The target is a response regulator from Shewanella, possibly a single domain of it.

Target sequence: MSKKILRIIIADKKHENRLCIEKQLNSLGYFRIITTASFAEASRLAQVENFQVGLVIIEESLIHTEHFNQLRTQSATPNILVYRTQMFTTWDQTLIGLPDIEALRTVMSNF

Starting binder sequence: MDELDAFADALIFRTLLSGKGRVSRPEFVKIRRFFLPPDVSDEVEERMWKAVEKLQRKRRKVDREEAFEEFRRDARRIYDQ

Predicted starting complex, target first:
């Protein structure tokens, strides 16, 4: 999918984290980005009929397990990147710490 | 629902339904960029921003649904030109 049209949601409680990830994605050529502090808003946007979100980047502590599993199993599911800023997680494929530009470059190469 | 409807709903949510109730011009630009095609003209963007400013002045009115529908109609008219 073209960098110009790929939609990305960044969900994290901390404004500085959301801004950091957005700036890194901007440097990689991705500008169709919404940031939010709310898992509910991120989940709602990712589930809008006939509106395609390509990637959700979400901090682990925002995740409500029951709603997250529903989001992951729908047929038009966006790709989901989970990262943690805390010591423990139950999610596999969780990045430790904020995603840096090389981690984002690797994730974005799959688009 | 199309991209414009999703755009309008996102602005209504952030302007009238979320905590602080206001959208800055830079935030509006990010929201427009997220929902709408990249070739939206500067004139269309400016007219849409004026419609958002009008919506924000109505955030404390008793009949919010009329303000929501007026904004949706304004956004559609501006976009379709």
């Amino acid at each position: 999918m073209s960098k110009k049209i790929l939609r990305i949601i960044i969900a994290d409680k901390k404004h500085e984290n959301r801004l950091c990830i957005e700036k890194q994605l901007n440097s990689l050529g991705y500008f169709r980005i919404i940031t939010t502090a709310s898992f509910a808003e991120a989940s709602r946007l990712a589930q809008v009929e006939n509106f395609q979100v390509g990637l959700v980047i979400i901090e682990e502590s925002l995740i409500h397990t029951e709603h997250f599993n529903q989001l992951r199993t729908q047929s038009a599911t966006p790709n989901i990147l989970v990262y943690r800023t805390q010591m423990f997680t139950t999610w596999d494929q969780t990045l430790i710490g904020l995603p840096d530009i090389e981690a984002l470059r690797t994730v974005m190469s799959n688009f | 629902m199309d991209e414009l409807d999703a755009f309008a709903d996102a602005l209504i949510f952030r302007t009238l339904l979320s905590g602080k109730g206001r959208v800055s011009r830079p935030e509006f630009v990010k929201i427009r960029r997220f929902f709408l095609p990249p070739d939206v003209s500067d004139e269309v963007e400016e007219r849409m921003w004026k419609a958002v400013e009008k919506l924000q002045r109505k955030r404390r009115k008793v009949d919010r649904e009329e303000a929501f529908e007026e904004f949706r109609r304004d956004a559609r008219r501006i976009y379709d030109q």

All structures here, and all verdicts on whether binding rises, falls or holds steady, are computed rather than measured.

## Design 1: Met1, Glu3 and Lys30

Q: In the starting binder, our first reference, Met1 grazes a target loop, Glu3 forms a salt bridge with target Arg7 and rests against Phe51, and Lys30 pairs with target Glu22. Does p.Met1Arg/p.Glu3Arg/p.Lys30Tyr hurt or help binding?

A: It is predicted to hurt badly. The binder can no longer be placed reliably on the target. Arg3 may be repelled by target Arg7, and Tyr30 offers no charge to target Glu22, but no single swap can be blamed.

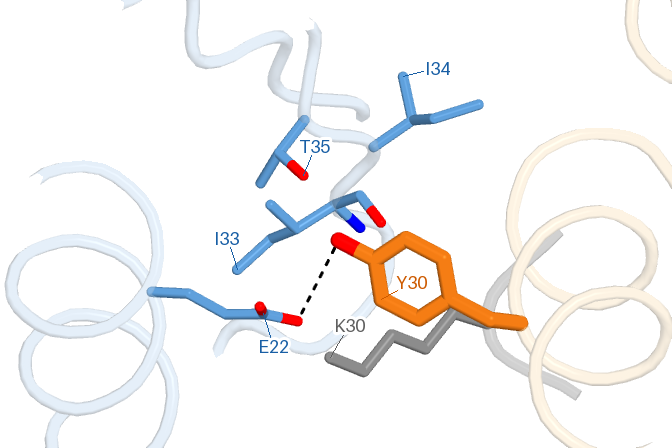
The p.Lys30Tyr swap, with the old side chain in gray, the new one in orange, and target Glu22, Ile33, Ile34 and Thr35 in blue. Only one of the repeated predictions is pictured each time, with dashes for its possible hydrogen bonds; the text counts only contacts that most of the models share.

## Design 2: Phe13

Q: Phe13, in the binder's first helix, lies against target Glu41. If we swap in p.Phe13Tyr, does the binder hold on any differently?

A: Not really; the predicted hold is about the same, and the reference stays. Tyr13 still meets target Glu41, and its added hydroxyl appears to find nothing useful to do.

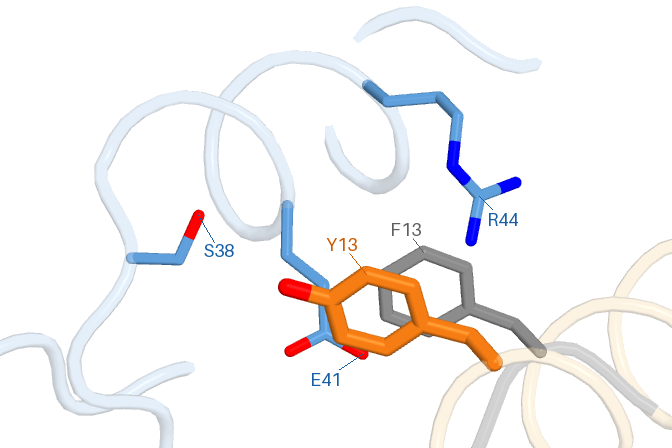
The p.Phe13Tyr swap beside target Ser38, Glu41 and Arg44.

## Design 3: Arg33

Q: Arg33, in the binder's second helix, leans on target Phe31 and makes a backbone hydrogen bond to target Arg32. Is p.Arg33Ser expected to enhance or reduce affinity?

A: It is expected to reduce it. Ser33 keeps the backbone bond but loses the contact with target Phe31, and neighboring binder Phe34 loses its backbone bond to target Arg32. Serine is probably too short to replace the long arginine side chain, which can lie along an aromatic ring.

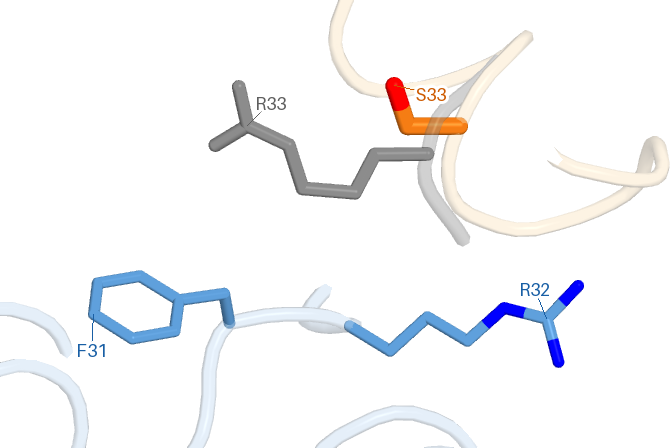
The p.Arg33Ser swap with target Phe31 and Arg32.

## Design 4: Phe35

Q: Phe35 ends the binder's second helix, touching target Leu45 and Phe51 while its backbone bonds to target Arg7 and Arg32. Could you kindly tell me whether p.Phe35Ile improves affinity?

A: No, predicted affinity is steady, and the swap is not kept. Ile35 retains the contacts with target Arg7 and Phe51 but not those with Leu45 and Arg32. Binder Glu3 also slips off target Phe51, and binder Phe34 no longer rests against target Arg32. A smaller hydrophobic side chain seems sufficient here, despite these losses.

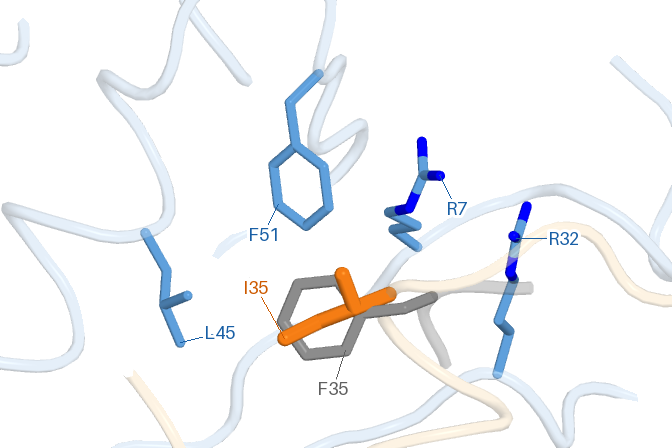
The p.Phe35Ile swap among target Arg7, Arg32, Leu45 and Phe51.

## Design 5: Phe34

Q: Phe34, in the binder's second helix, nestles among target Arg7, Ile9, Arg32, Ile33, Ile34 and Phe51, with backbone bonds to both arginines. Would p.Phe34Ala outcompete the reference?

A: No, it is predicted to lose by a wide margin, and no dependable bound arrangement emerges. The ring covers a largely hydrophobic patch on the target's strands, and alanine's methyl group probably leaves most of that space empty.

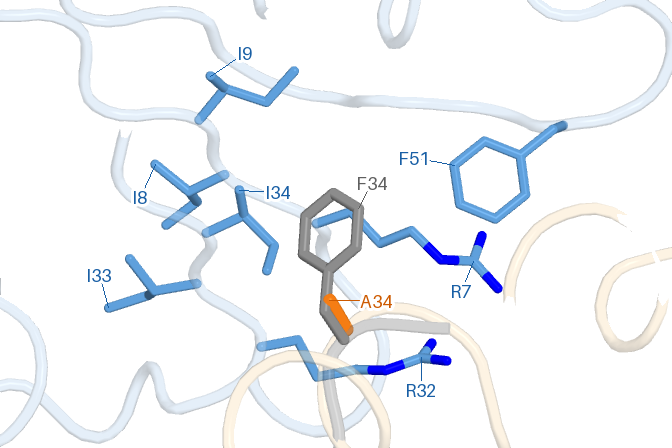
The p.Phe34Ala variant laid onto the reference pose, among target Arg7, Ile9, Arg32, Ile33, Ile34 and Phe51.

## Design 6: Arg14

Q: From the binder's first helix, Arg14 hydrogen-bonds to the backbone of target Thr35 and forms a salt bridge with target Glu41. Does p.Arg14Ile improve binding, or is it a liability?

A: It is a serious predicted liability. Ile14 makes no lasting contact with the target, and binder Glu3 loses touch with target Phe51. The site likely depends on arginine's reach, positive charge and hydrogen-bond donors, none of which an isoleucine side chain supplies.

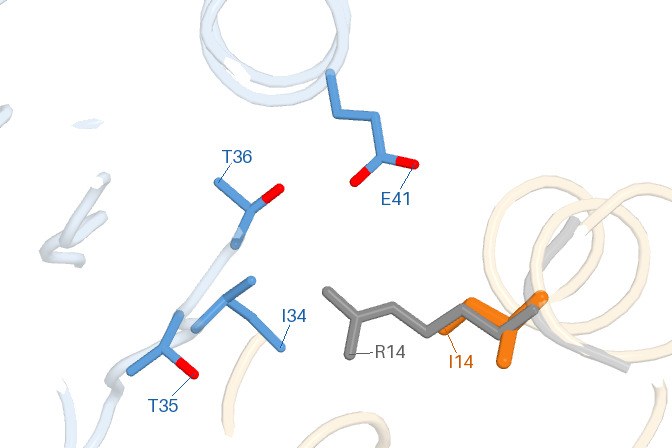
The p.Arg14Ile swap near target Ile34, Thr35, Thr36 and Glu41.

## Design 7: Arg33, Phe34 and Phe35

Q: Binder Arg33 touches target Phe31, binder Phe34 covers the patch around target Ile9 and Ile34, and binder Phe35 meets target Leu45 and Phe51. Does p.Arg33Gln/p.Phe34Tyr/p.Phe35Trp hurt or help?

A: It greatly hurts predicted binding, leaving no trustworthy placement from which to read contacts. Both rings stay aromatic, but an added hydroxyl or a bulkier indole may fit poorly in a snug site. The loss of arginine could also contribute, and these effects cannot be separated here.

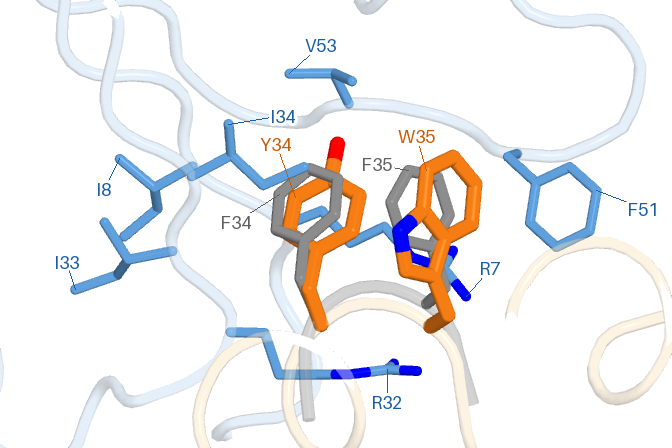
The p.Phe34Tyr/p.Phe35Trp swaps with target Arg7, Ile8, Arg32, Ile33, Ile34, Phe51 and Val53.

## Design 8: Glu3

Q: Glu3, early in the binder's first helix, has a salt bridge to target Arg7 and touches target Phe51. With p.Glu3Val swapped in, does the binder hold on any differently?

A: Yes, it is predicted to hold on better, and this design becomes the reference. Val3 gives up the salt bridge but stays against target Phe51, while binder Ala6 gains a contact with target Val48. A small nonpolar side chain plausibly suits this hydrophobic part of the loop. A salt bridge can be worth little once the cost of drawing its charges out of water is paid.

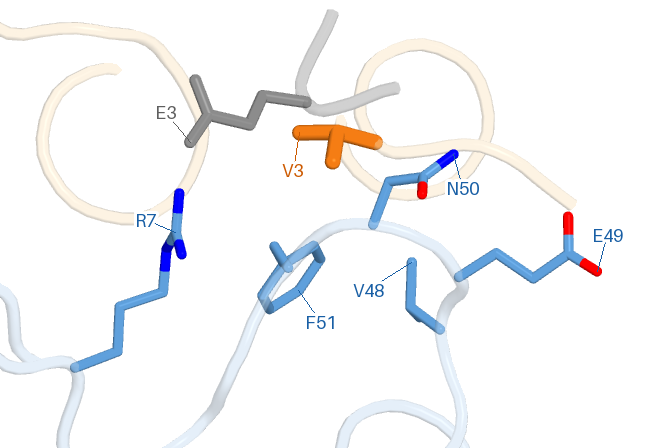
The p.Glu3Val swap beside target Arg7, Val48, Glu49, Asn50 and Phe51.

## Design 9: Phe13, Leu17 and Glu27

Q: Binder Phe13 touches target Glu41, while binder Leu17, in a loop, and Glu27, in the second helix, have no regular partner on the target. Is p.Phe13Val/p.Leu17Arg/p.Glu27Asp expected to enhance or reduce affinity?

A: It is expected to do neither, so the reference stands. None of the new side chains consistently reaches the target. The ring at position 13 therefore seems dispensable, unless the other swaps mask its loss.

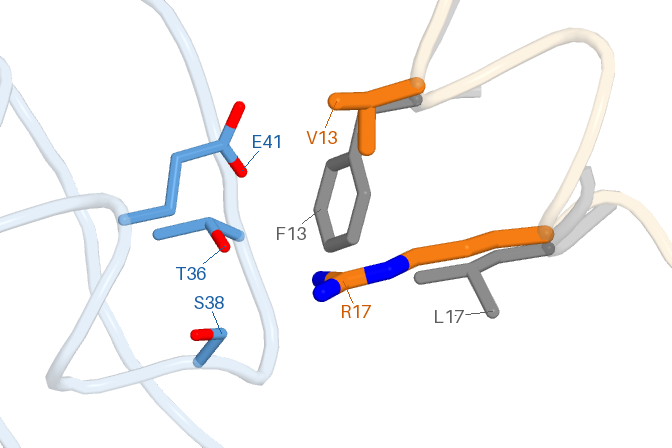
The p.Phe13Val/p.Leu17Arg swaps with target Thr36, Ser38 and Glu41.

## Design 10: Leu17

Q: Binder Leu17 follows the first helix and makes no persistent target contact. May I ask whether p.Leu17Arg alone improves affinity?

A: No, computed affinity is steady, and the swap is set aside. Arg17 finds no stable partner either, which probably explains the result. Binder Phe13 picks up a contact with target Ser38, without evident benefit.

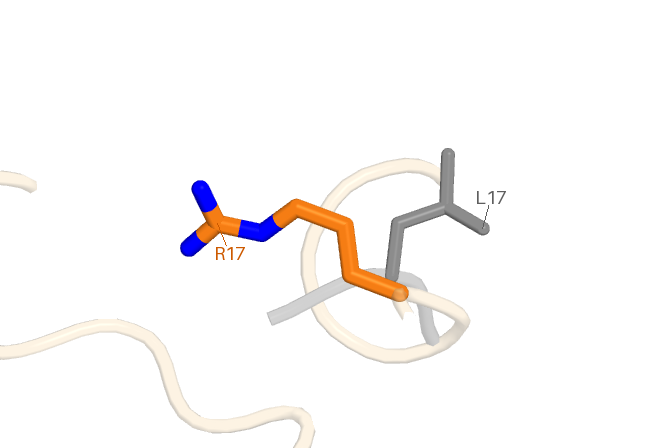
The p.Leu17Arg swap, with no target residue near enough to draw.

## Design 11: Phe35

Q: In the current reference, binder Phe35 sits against target Ile34, Leu45 and Phe51, and its backbone bonds to target Arg7. Would p.Phe35Trp outcompete the reference?

A: No, the prediction has it losing heavily, with its position on the target uncertain. Since isoleucine is tolerated here, size or shape is the likely problem: the site seems to accept a smaller hydrophobic group but not a double ring. This swap may also account for some of the drop in design 7.

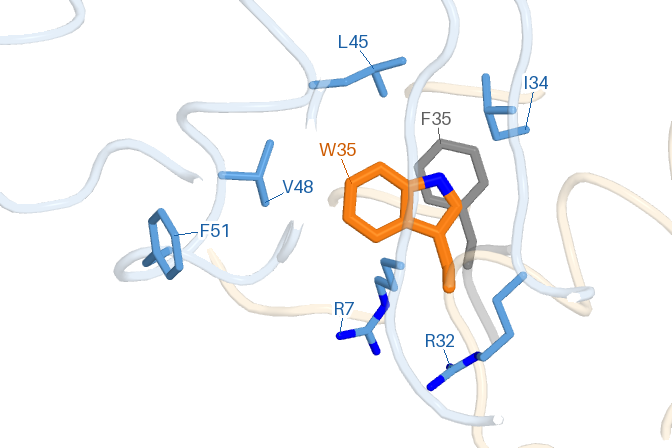
The p.Phe35Trp swap among target Arg7, Arg32, Ile34, Leu45, Val48 and Phe51.

## Design 12: Leu36

Q: Leu36, in the loop after the binder's second helix, makes a backbone hydrogen bond to target Arg32. Is p.Leu36Ile an improvement or a liability?

A: Neither; it is modelled as neutral, and leucine stays. Ile36 makes the same bond, probably because a main-chain contact is little affected by an exchange of similar side chains.

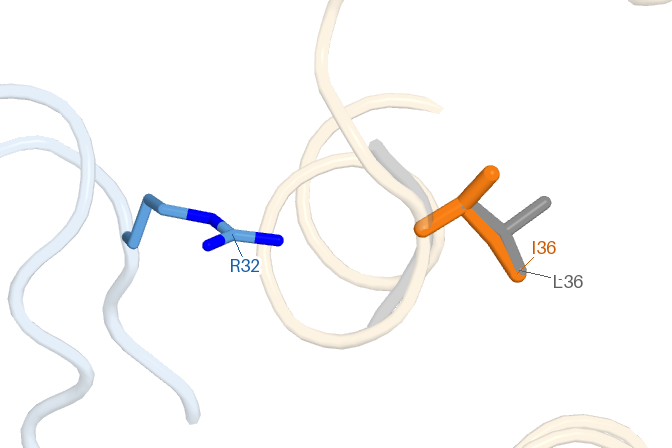
The p.Leu36Ile swap next to target Arg32.

## Design 13: Arg14

Q: Binder Arg14 now lies along target Ile34, besides bonding to the target's Thr35 backbone and pairing with its Glu41. Does p.Arg14Tyr hurt or help binding?

A: It is predicted to hurt a great deal. Tyr14 only brushes target Thr35 and Glu41, and binder Phe35 loses contact with target Ile34. Together with the isoleucine result, this suggests that neither bulk nor a hydroxyl can stand in for arginine's charged, hydrogen-bonding tip.

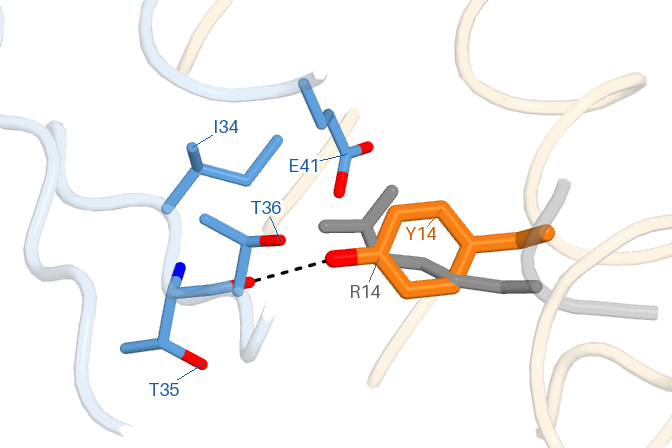
The p.Arg14Tyr swap near target Ile34, Thr35, Thr36 and Glu41.

## Design 14: Leu17, Pro38 and Gln81

Q: The binder's loop residues Leu17 and Pro38 and its terminal Gln81 all lack lasting target contacts. If we swap in p.Leu17Arg/p.Pro38Leu/p.Gln81Asn, does its hold change?

A: Yes, the predicted hold is better, and all three swaps join Val3 in the new reference. Leu38 settles against target Lys4, Ile5 and Arg32, while Arg17 and Asn81 remain unengaged. Leucine suits both an isoleucine and the hydrocarbon stems of lysine and arginine. With p.Leu17Arg neutral alone, p.Pro38Leu is the likeliest cause, although it is not tested by itself.

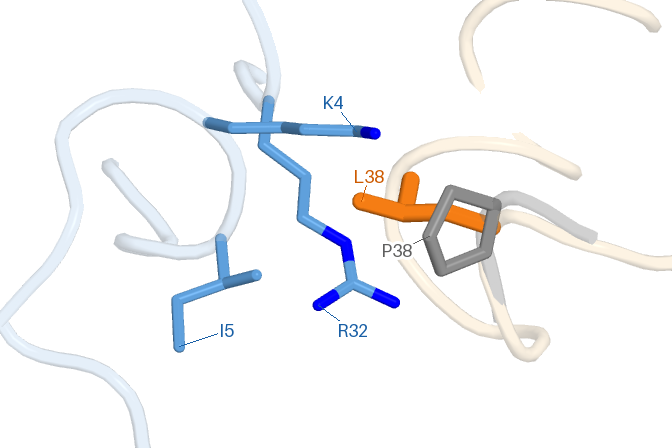
The p.Pro38Leu swap with target Lys4, Ile5 and Arg32.

## Design 15: Arg64

Q: Arg64, in the binder's fourth helix, has no sustained contact with the target. Should we expect p.Arg64Pro to enhance or reduce affinity?

A: Neither is expected, and the reference is unchanged. Pro64 does not engage the target either. Proline often disrupts helices, so its apparent tolerance here should not be assumed at other positions.

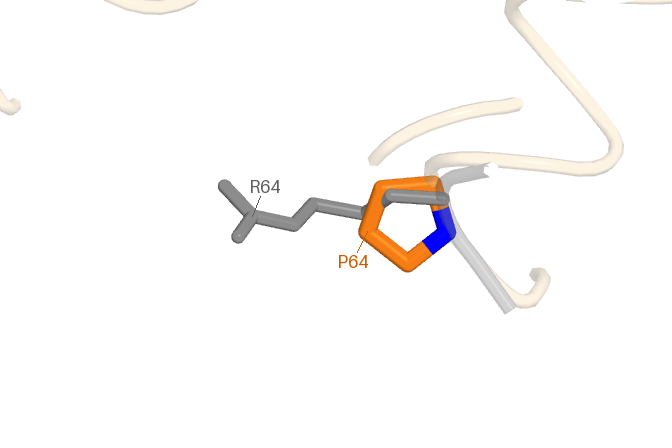
The p.Arg64Pro swap, with no target residue close enough to show.

## Design 16: Lys30

Q: Lys30, in the binder's second helix, forms a salt bridge with target Glu22. Would you be so kind as to say whether p.Lys30Arg improves affinity?

A: No, predicted affinity drops. Arg30 only skims target Glu22 and Ile33, and the salt bridge is gone, although binder Phe34 gains a contact with target Arg32. The charge is unchanged, so arginine's longer, broader side chain probably fits the geometry of this pairing less well.

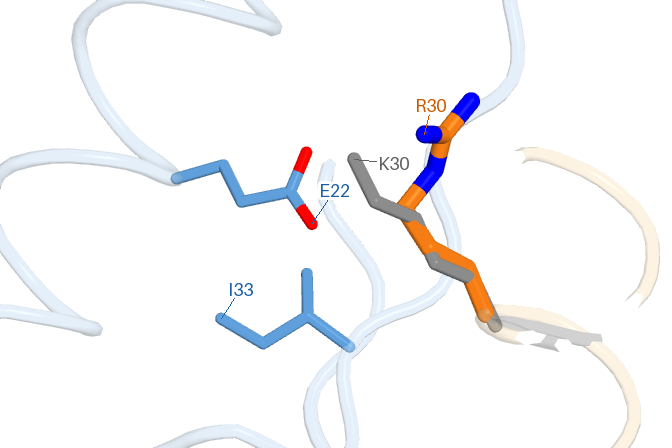
The p.Lys30Arg swap beside target Glu22 and Ile33.

## What the target wants

The best overall is design 14, which carries p.Glu3Val/p.Leu17Arg/p.Pro38Leu/p.Gln81Asn. It is predicted to bind far better than the starting binder, and its interface is modelled with confidence.

Final binder sequence: MDVLDAFADALIFRTLRSGKGRVSRPEFVKIRRFFLPLDVSDEVEERMWKAVEKLQRKRRKVDREEAFEEFRRDARRIYDN

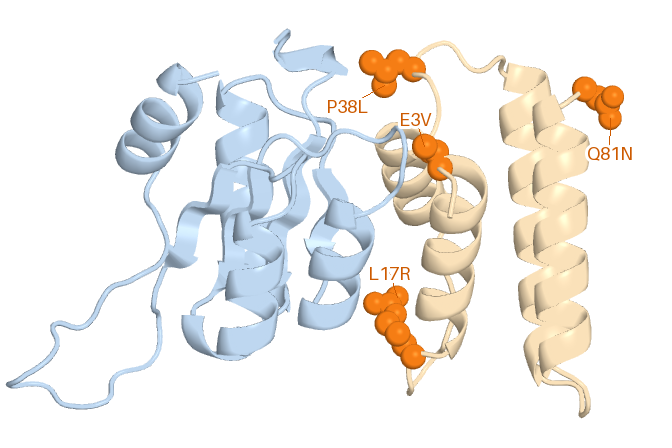
The whole final complex, with the target in pale blue, the binder in pale orange and the side chains that differ from the start as orange spheres.

The predictions favor a hydrophobic center built on binder positions 34 and 35. Phe34 covers the target's strands around Ile9, Ile33 and Ile34, while position 35 takes phenylalanine or isoleucine against target Phe51. Backbone hydrogen bonds from binder residues 33 to 36 tie this stretch to target Arg7 and Arg32.

Around that center, they favor particular basic residues on the binder: Arg14 for target Glu41 and the Thr35 backbone, Lys30 for target Glu22, and Arg33 against target Phe31. At the edges they favor aliphatic side chains, with Val3 by target Phe51 and, probably, Leu38 by target Lys4, Ile5 and Arg32. Binder positions 13, 17, 36 and 64 tolerate the swaps tried.

The predictions argue against shrinking binder Phe34 to alanine, enlarging Phe35 to tryptophan, replacing Arg14 with an uncharged residue or shortening Arg33 to serine. They also suggest weighing each salt bridge separately: the one at binder position 3 can be traded for a nonpolar side chain, whereas at position 30 even arginine is a poorer choice than lysine.